Student: How can a small helical binder grip a site where greasy side chains lie among charged ones? The target is a ParB/Sulfiredoxin domain-containing protein from Streptosporangiales.

Target sequence: MSGDATGTTSHDTDHDPYDQVFVLLGWAWDVALAARAAARYPVTRANVSEIGALGALIRIDDDYAETVDLSRPLLAVPLPEVRTPIVIDGWHRIHKARQTGVTELPVIFLDGDDERACRLMGGGIKRRW

Starting binder: SEVRRELKAAKSADEIRAVFEKFLEKGPEERKDEIIEEVEEMEDSDFGRINLTRDDVYKIFFRVFKEVKRAQ

Here is the predicted structure of the unmutated complex.
Amino acid sequence: MSGDATGTTSHDTDHDPYDQVFVLLGWAWDVALAARAAARYPVTRANVSEIGALGALIRIDDDYAETVDLSRPLLAVPLPEVRTPIVIDGWHRIHKARQTGVTELPVIFLDGDDERACRLMGGGIKRRW
Amino acid sequence: SEVRRELKAAKSADEIRAVFEKFLEKGPEERKDEIIEEVEEMEDSDFGRINLTRDDVYKIFFRVFKEVKRAQ
């Protein structure tokens, strides 16, 4: 078993709900809290190429990605600054889908109130400067 | 500041975690934004020398932040 002792890989978001945090470009979200909120929303489907547009910014553990379950819905949050929702859980599922030719994945979209409730950092003016 | 000095002196992810644990011990909500700002003021190379990205450091911070809040 090869553990990731550091880093922002989604490996941690798939295994430990108490410690799951997703960090990207000065934003951070409590994934465990988001996952609890997700229970109130329907599972829909999303095109991998559209929902995964930020994928170049995400560090992927290729070996871990082979093990993930594509049936577990992604979690995505809206940001007013970005046209598409931001995936905060499921980047290894997106990676596996791309590698195996799967074009759609199940996803749960949280609303803006839920995004703000699970937000740990981001959206401040000085953060951008 | 004392936070930035200790973060710059840290030699591993574990030492980074220990610094955050120390400074969040009392009143983590009151210290949250101050510590985030200190990390923002540091350079990427301050973390790169111990093989961490800035995002790695924020991830460590928020894991500690959540743990301290839960314990209180």

Tutor: It has to cover nonpolar surface while accommodating the charges nearby. Initially, the binder's fifth helix lies across the target's V21, V23, A28, L120 and M121, flanked by the target's D19, D30 and R59. All structures and effects on binding here come from a model, with no assay behind them.

Student: Each round mutates the best design so far. What is your verdict on D55Q+F62Y in the binder: help, hindrance or neither?

Tutor: A major hindrance, as predicted, so we keep the starting design. Binder D55 rested against target V23, and F62 sat among the target's V21, A28, L120 and M121. The variant has no reliable placement. Burying tyrosine's hydroxyl in that greasy patch could be costly, but either mutation might be responsible.

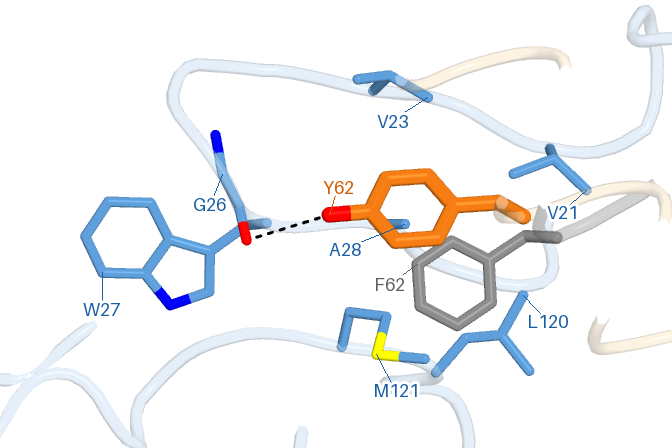
F62Y beside target V21, V23, A28, L120 and M121, with the old side chain gray, the new one orange and target residues blue. Dashes in these pictures mark polar contacts in a single prediction; the discussion ignores those that don't recur across predictions.

Student: Is complex formation favoured or disfavoured by K59I+R63Q?

Tutor: Favoured in the model, and both carry forward. Binder K59 lay against target V23; isoleucine keeps that contact and adds target T9 as the binder shifts. Position 63 only grazes the target's D19 and V21, before and after. A branched hydrocarbon plausibly suits the valine and threonine better than lysine does, though the mutations share the credit.

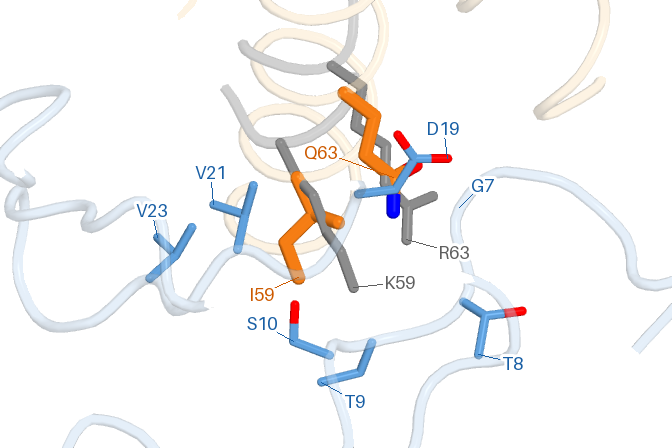
K59I+R63Q with target T9, D19, V21 and V23.

Student: Tell me plainly whether E67R helps or harms binding.

Tutor: It is predicted to help, and joins the best design so far. Binder E67 put a negative charge near target D19. Arginine forms a salt bridge there instead, with some repositioning of the binder. Turning repulsion into attraction is the likely explanation.

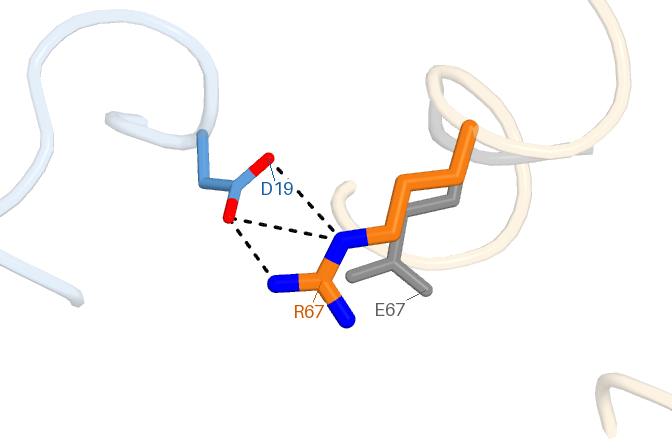
E67R with target D19.

Student: Which way does affinity move with I16V+E21R+Y58F?

Tutor: Upward, by prediction, so all three stay. Binder positions 16 and 21, in the second helix, make no lasting target contact. F58 touches the target's V23 and M121 just as tyrosine did, while a shift takes binder I59 away from target T9 and S10. Shedding a hydroxyl may suit those nonpolar neighbours, but its contribution isn't isolated.

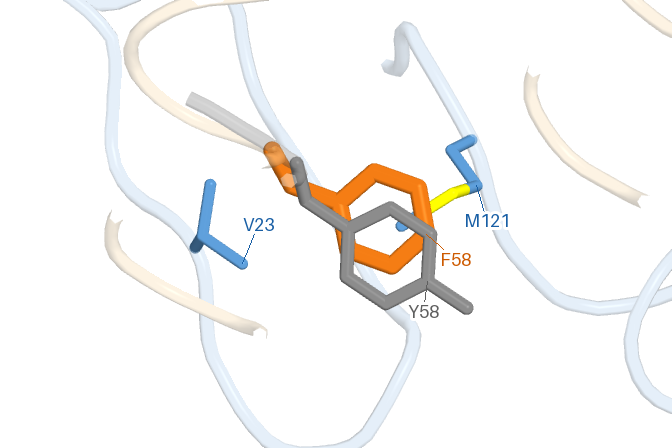
Y58F with target V23 and M121.

Student: Would you call V39I a help or a hindrance?

Tutor: Neither, really: predicted binding is about the same, and it is set aside. This position in the binder's third helix has no persistent target contact with either side chain, so the extra carbon apparently has nothing on the target to grip.

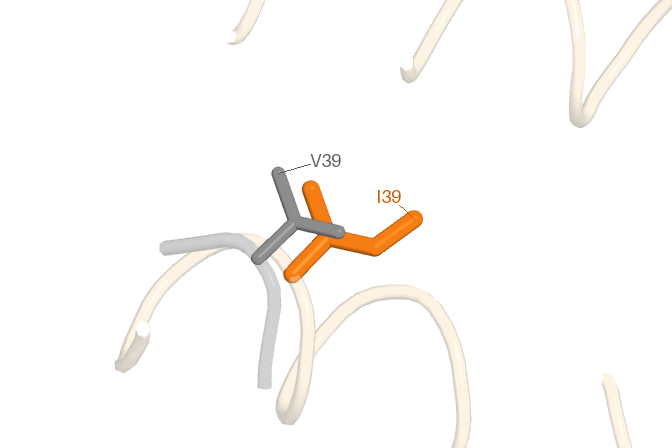
V39I, with no target residue near enough to draw.

Student: Does T53I favour or disfavour the complex?

Tutor: It strongly disfavours it in the model, so threonine stays. Binder T53 sits in a loop and only brushes target R59, yet with isoleucine no dependable complex emerges. That slight contact doesn't explain the loss. Perhaps threonine's hydroxyl helps organise the start of the fifth helix.

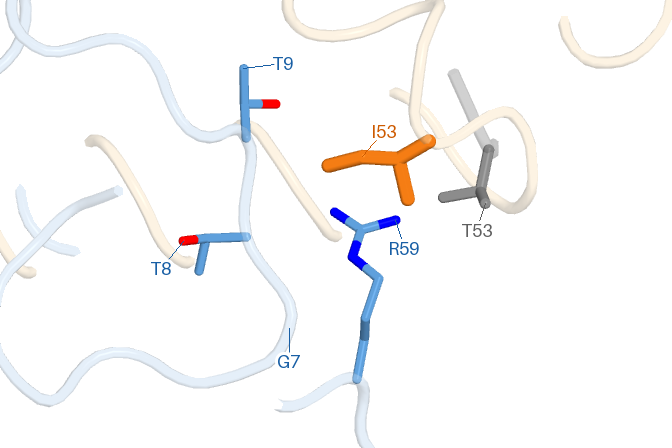
T53I laid onto the earlier design's pose, with target G7, T8, T9 and R59.

Student: Does D33F+D56S+F58I help or harm?

Tutor: It harms predicted binding badly and is dropped. Binder S56 loses aspartate's salt bridge to target R59, and I58 keeps target V23 but no longer reaches M121. Binder F33, replacing a residue with no steady contact, merely skims the target's K126, R127 and W129. The binder moves, and its K32 loses a backbone hydrogen bond to target L120. New contacts elsewhere evidently don't compensate.

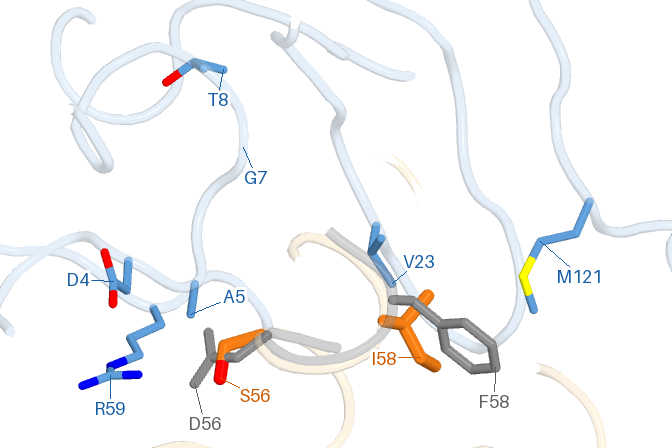
F58I and D56S with target V23, R59 and M121.

Student: Where does affinity go with E40Q+E41D+I59P?

Tutor: Sharply downward in the prediction, so none is kept. Binder position 40 trades a faint touch on target K126 for one on M121, and 41 stays clear. P59 retains target V23 but loses T8, while binder D55 slips off V23. Proline lacks the backbone hydrogen that a helix uses for bonding, so I suspect it distorts the main binding helix.

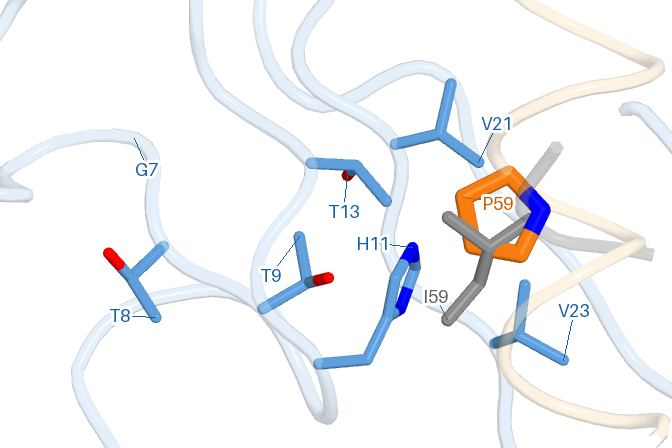
I59P with target T8, T9, V21 and V23.

Student: And your verdict on E40S+I59K+R67E?

Tutor: A large predicted hindrance, also discarded. Binder K59 only grazes the target's V21 and V23, where isoleucine nestled against T8 and V23. E67 gives up the salt bridge to target D19, and S40 has no steady contact. This reverses two mutations from earlier gains, which supports their value without apportioning the damage.

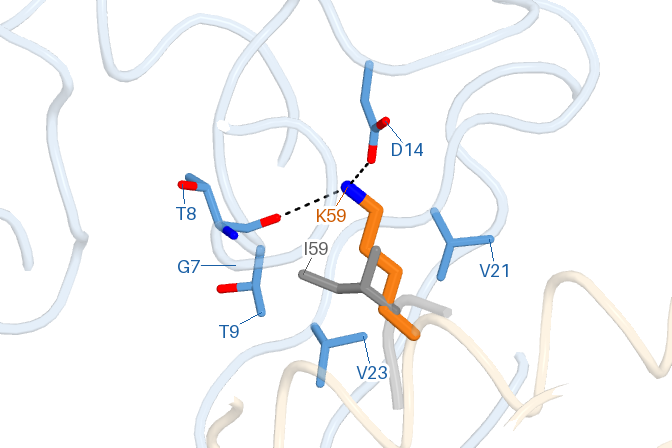
I59K with target T8, V21 and V23.

Student: Is the complex favoured by D56F+F62I, or disfavoured?

Tutor: Heavily disfavoured, the model says, and we keep neither. No trustworthy arrangement is found. Phenylalanine cannot replace binder D56's charge pairing with target R59, and isoleucine probably covers less of the target's V21, A28, L120 and M121 than the F62 ring did. Either loss could be enough.

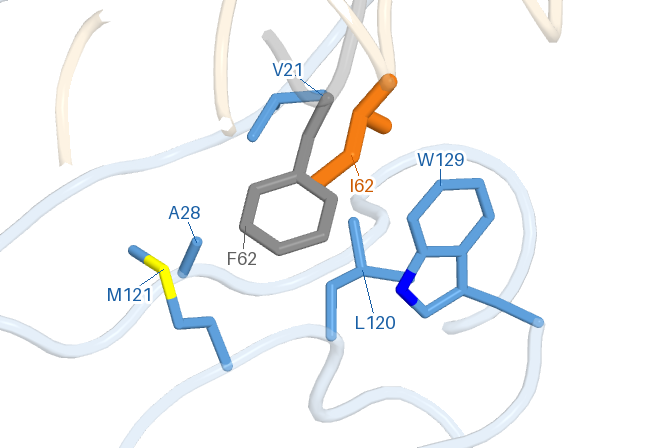
F62I with target V21, A28, L120 and M121.

Student: Plainly, does F58M help or harm?

Tutor: It harms predicted binding, so F58 remains. Methionine still touches the target's V23 and M121. Elsewhere, binder Q63 gains a hydrogen bond to target D19's backbone, while binder K32 loses its bond to L120. Since this mutation comes alone, I infer that greasiness is insufficient here: a rigid, flat ring may fit better than a flexible chain.

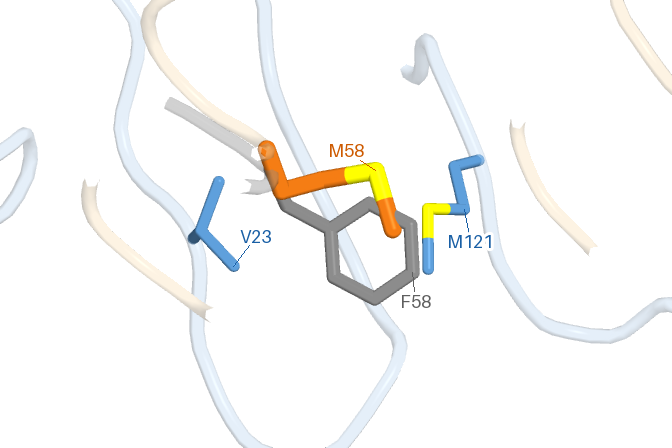
F58M with target V23 and M121.

Student: In which direction does D33P+E40K+D55I take affinity?

Tutor: Far downward, as computed, and the set is dropped. Binder D55 lay against target V23, E40 brushed target K126, and D33 had no steady partner. The variant cannot be placed with confidence. Isoleucine might seem a natural neighbour for valine, but proline in the third helix and a charge reversal near a lysine prevent our judging it separately.

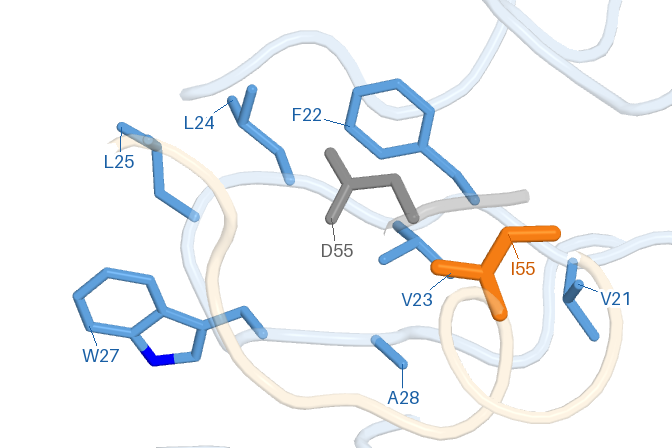
D55I laid onto the earlier design's pose, with target F22, V23 and L24.

Student: Is I36L+D55L+K66Y a help, a hindrance or neither?

Tutor: A severe hindrance by prediction, so the best design so far stands. Again no credible complex appears. Binder I36 contacted target M121, and D55 contacted V23. Binder K66 formed a salt bridge with target D30 and a hydrogen bond to Y18's backbone. Tyrosine cannot supply that positive charge, a plausible cause, although three interface positions change together.

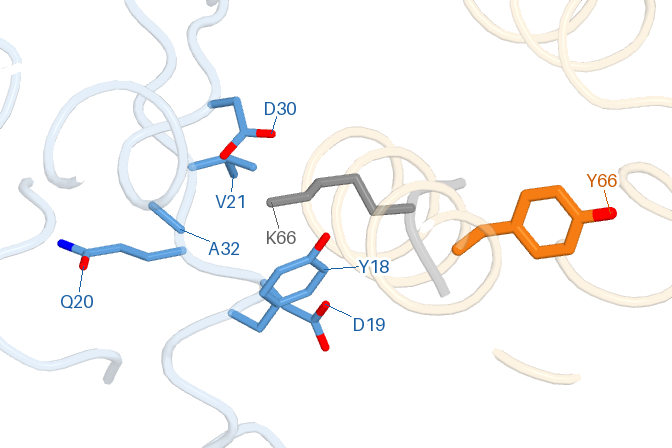
K66Y laid onto the earlier design's pose, with target Y18, D19 and D30.

Student: Would D14S+E40W+R70W favour complex formation or disfavour it?

Tutor: Neither; the prediction hardly changes, and they aren't adopted. Binder W40 settles against target G26, while W70 loses arginine's salt bridges to the target's D16 and D19 and its contact with Y18. Binder position 14 stays out of contact. In the shifted complex, binder R67 pairs with target D16 and binder E37 with target K126, so gains may offset losses.

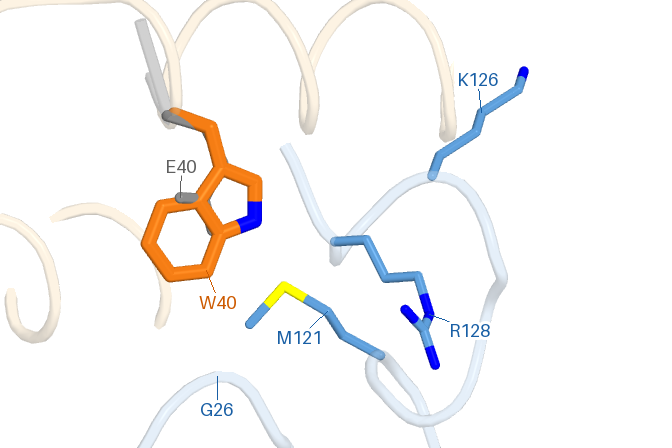
E40W with target G26, M121 and K126.

Student: Is binding helped or harmed by E37Y+V39I+R70K?

Tutor: Helped, according to the model, and all three carry forward. Binder positions 37 and 39 have no steady target contact before or after. K70 stays against target Y18 but gives up the salt bridges to D16 and D19. Meanwhile binder R67 gains a bridge to target D16, and binder Q63 and K66 add hydrogen bonds involving target D19 and Y18. This rearrangement may be the benefit. V39I alone made little difference, but we cannot credit any one mutation.

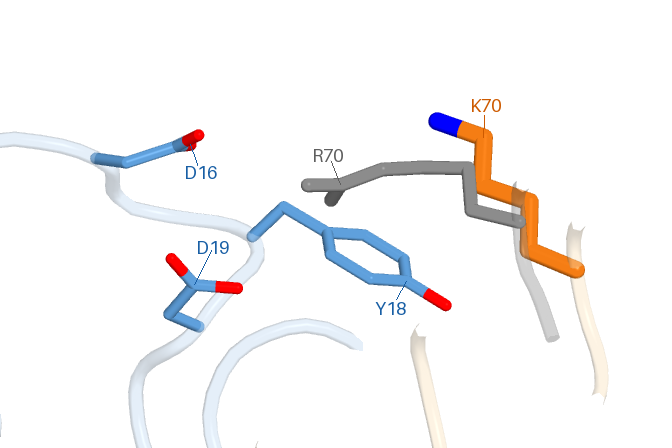
R70K with target D16, Y18 and D19.

Student: How does affinity move with E40A+I59V?

Tutor: It stays roughly put in the prediction, so neither is taken up. Binder position 40 has no lasting contact either way. I59 by now touches the target's T8, T9, S10 and V23, whereas valine keeps only T8 and V23. That suggests the extra reach matters little.

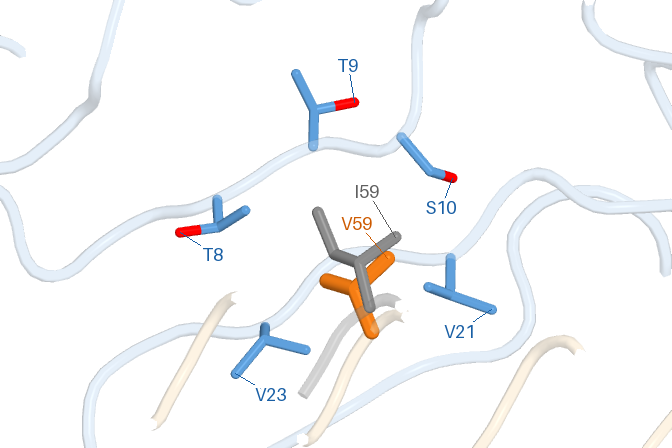
I59V with target T8, T9, S10 and V23.

Student: What verdict would you give E41S+T53V+F58W?

Tutor: A large hindrance, as modelled, with no convincing bound arrangement, so it is rejected. Binder E41 had no steady contact. Tryptophan may be too bulky where F58 met the target's V23 and M121, and valine, like isoleucine earlier, removes the hydroxyl of binder T53 near target R59. Either is a reasonable suspect.

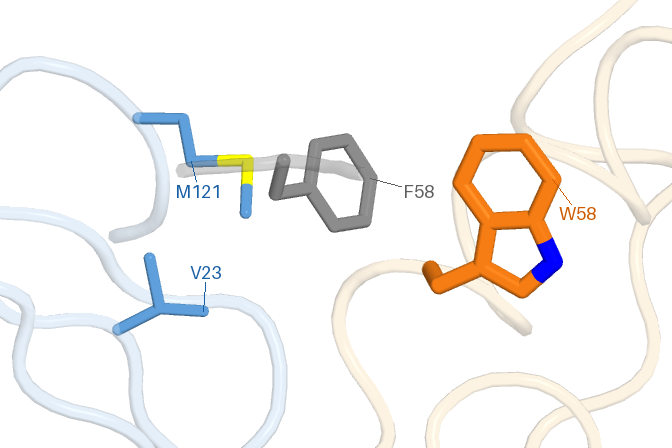
F58W laid onto the earlier design's pose, with target V23 and M121.

Student: Which design comes out best overall?

Tutor: The one carrying I16V+E21R+E37Y+V39I+Y58F+K59I+R63Q+E67R+R70K. It is predicted to bind far better than the start, with a confidently modelled interface.

Final binder: SEVRRELKAAKSADEVRAVFRKFLEKGPEERKDEIIYEIEEMEDSDFGRINLTRDDVFIIFFQVFKRVKKAQ

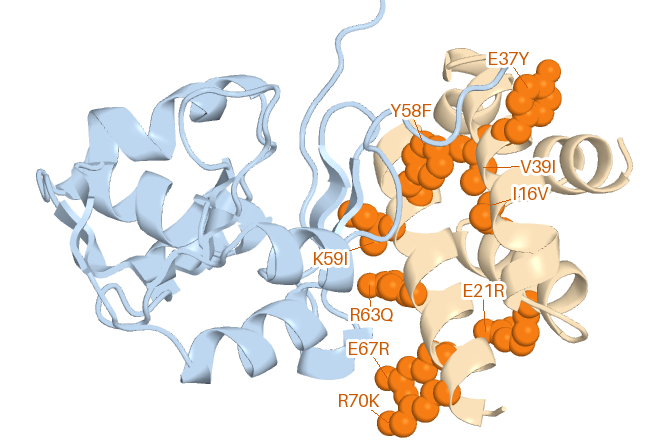
The whole final complex, with the target pale blue, the binder pale orange and side chains that differ from the start as orange spheres.

Student: So what does this target want from a binder?

Tutor: The predictions favour a nonpolar centre on the fifth helix: phenylalanine at binder 58 and 62, covering the target's V21, V23, A28, L120 and M121, and isoleucine or valine at 59, against target T8 and V23. From the third helix, binder I36 meets target M121 and K32 bonds to L120's backbone.

Around that centre, they favour complementary charges: binder D56 for target R59, K66 for target D30, and R67 for target D16 and D19. Binder Q63 adds a hydrogen bond to target D19, and K70 rests on target Y18.

They argue against an acid at binder 67, methionine at 58 and isoleucine in place of T53. Proline in the contacting helices and replacements of binder D55, D56, F62 or K66 also look risky, though those appear only in combination with other mutations.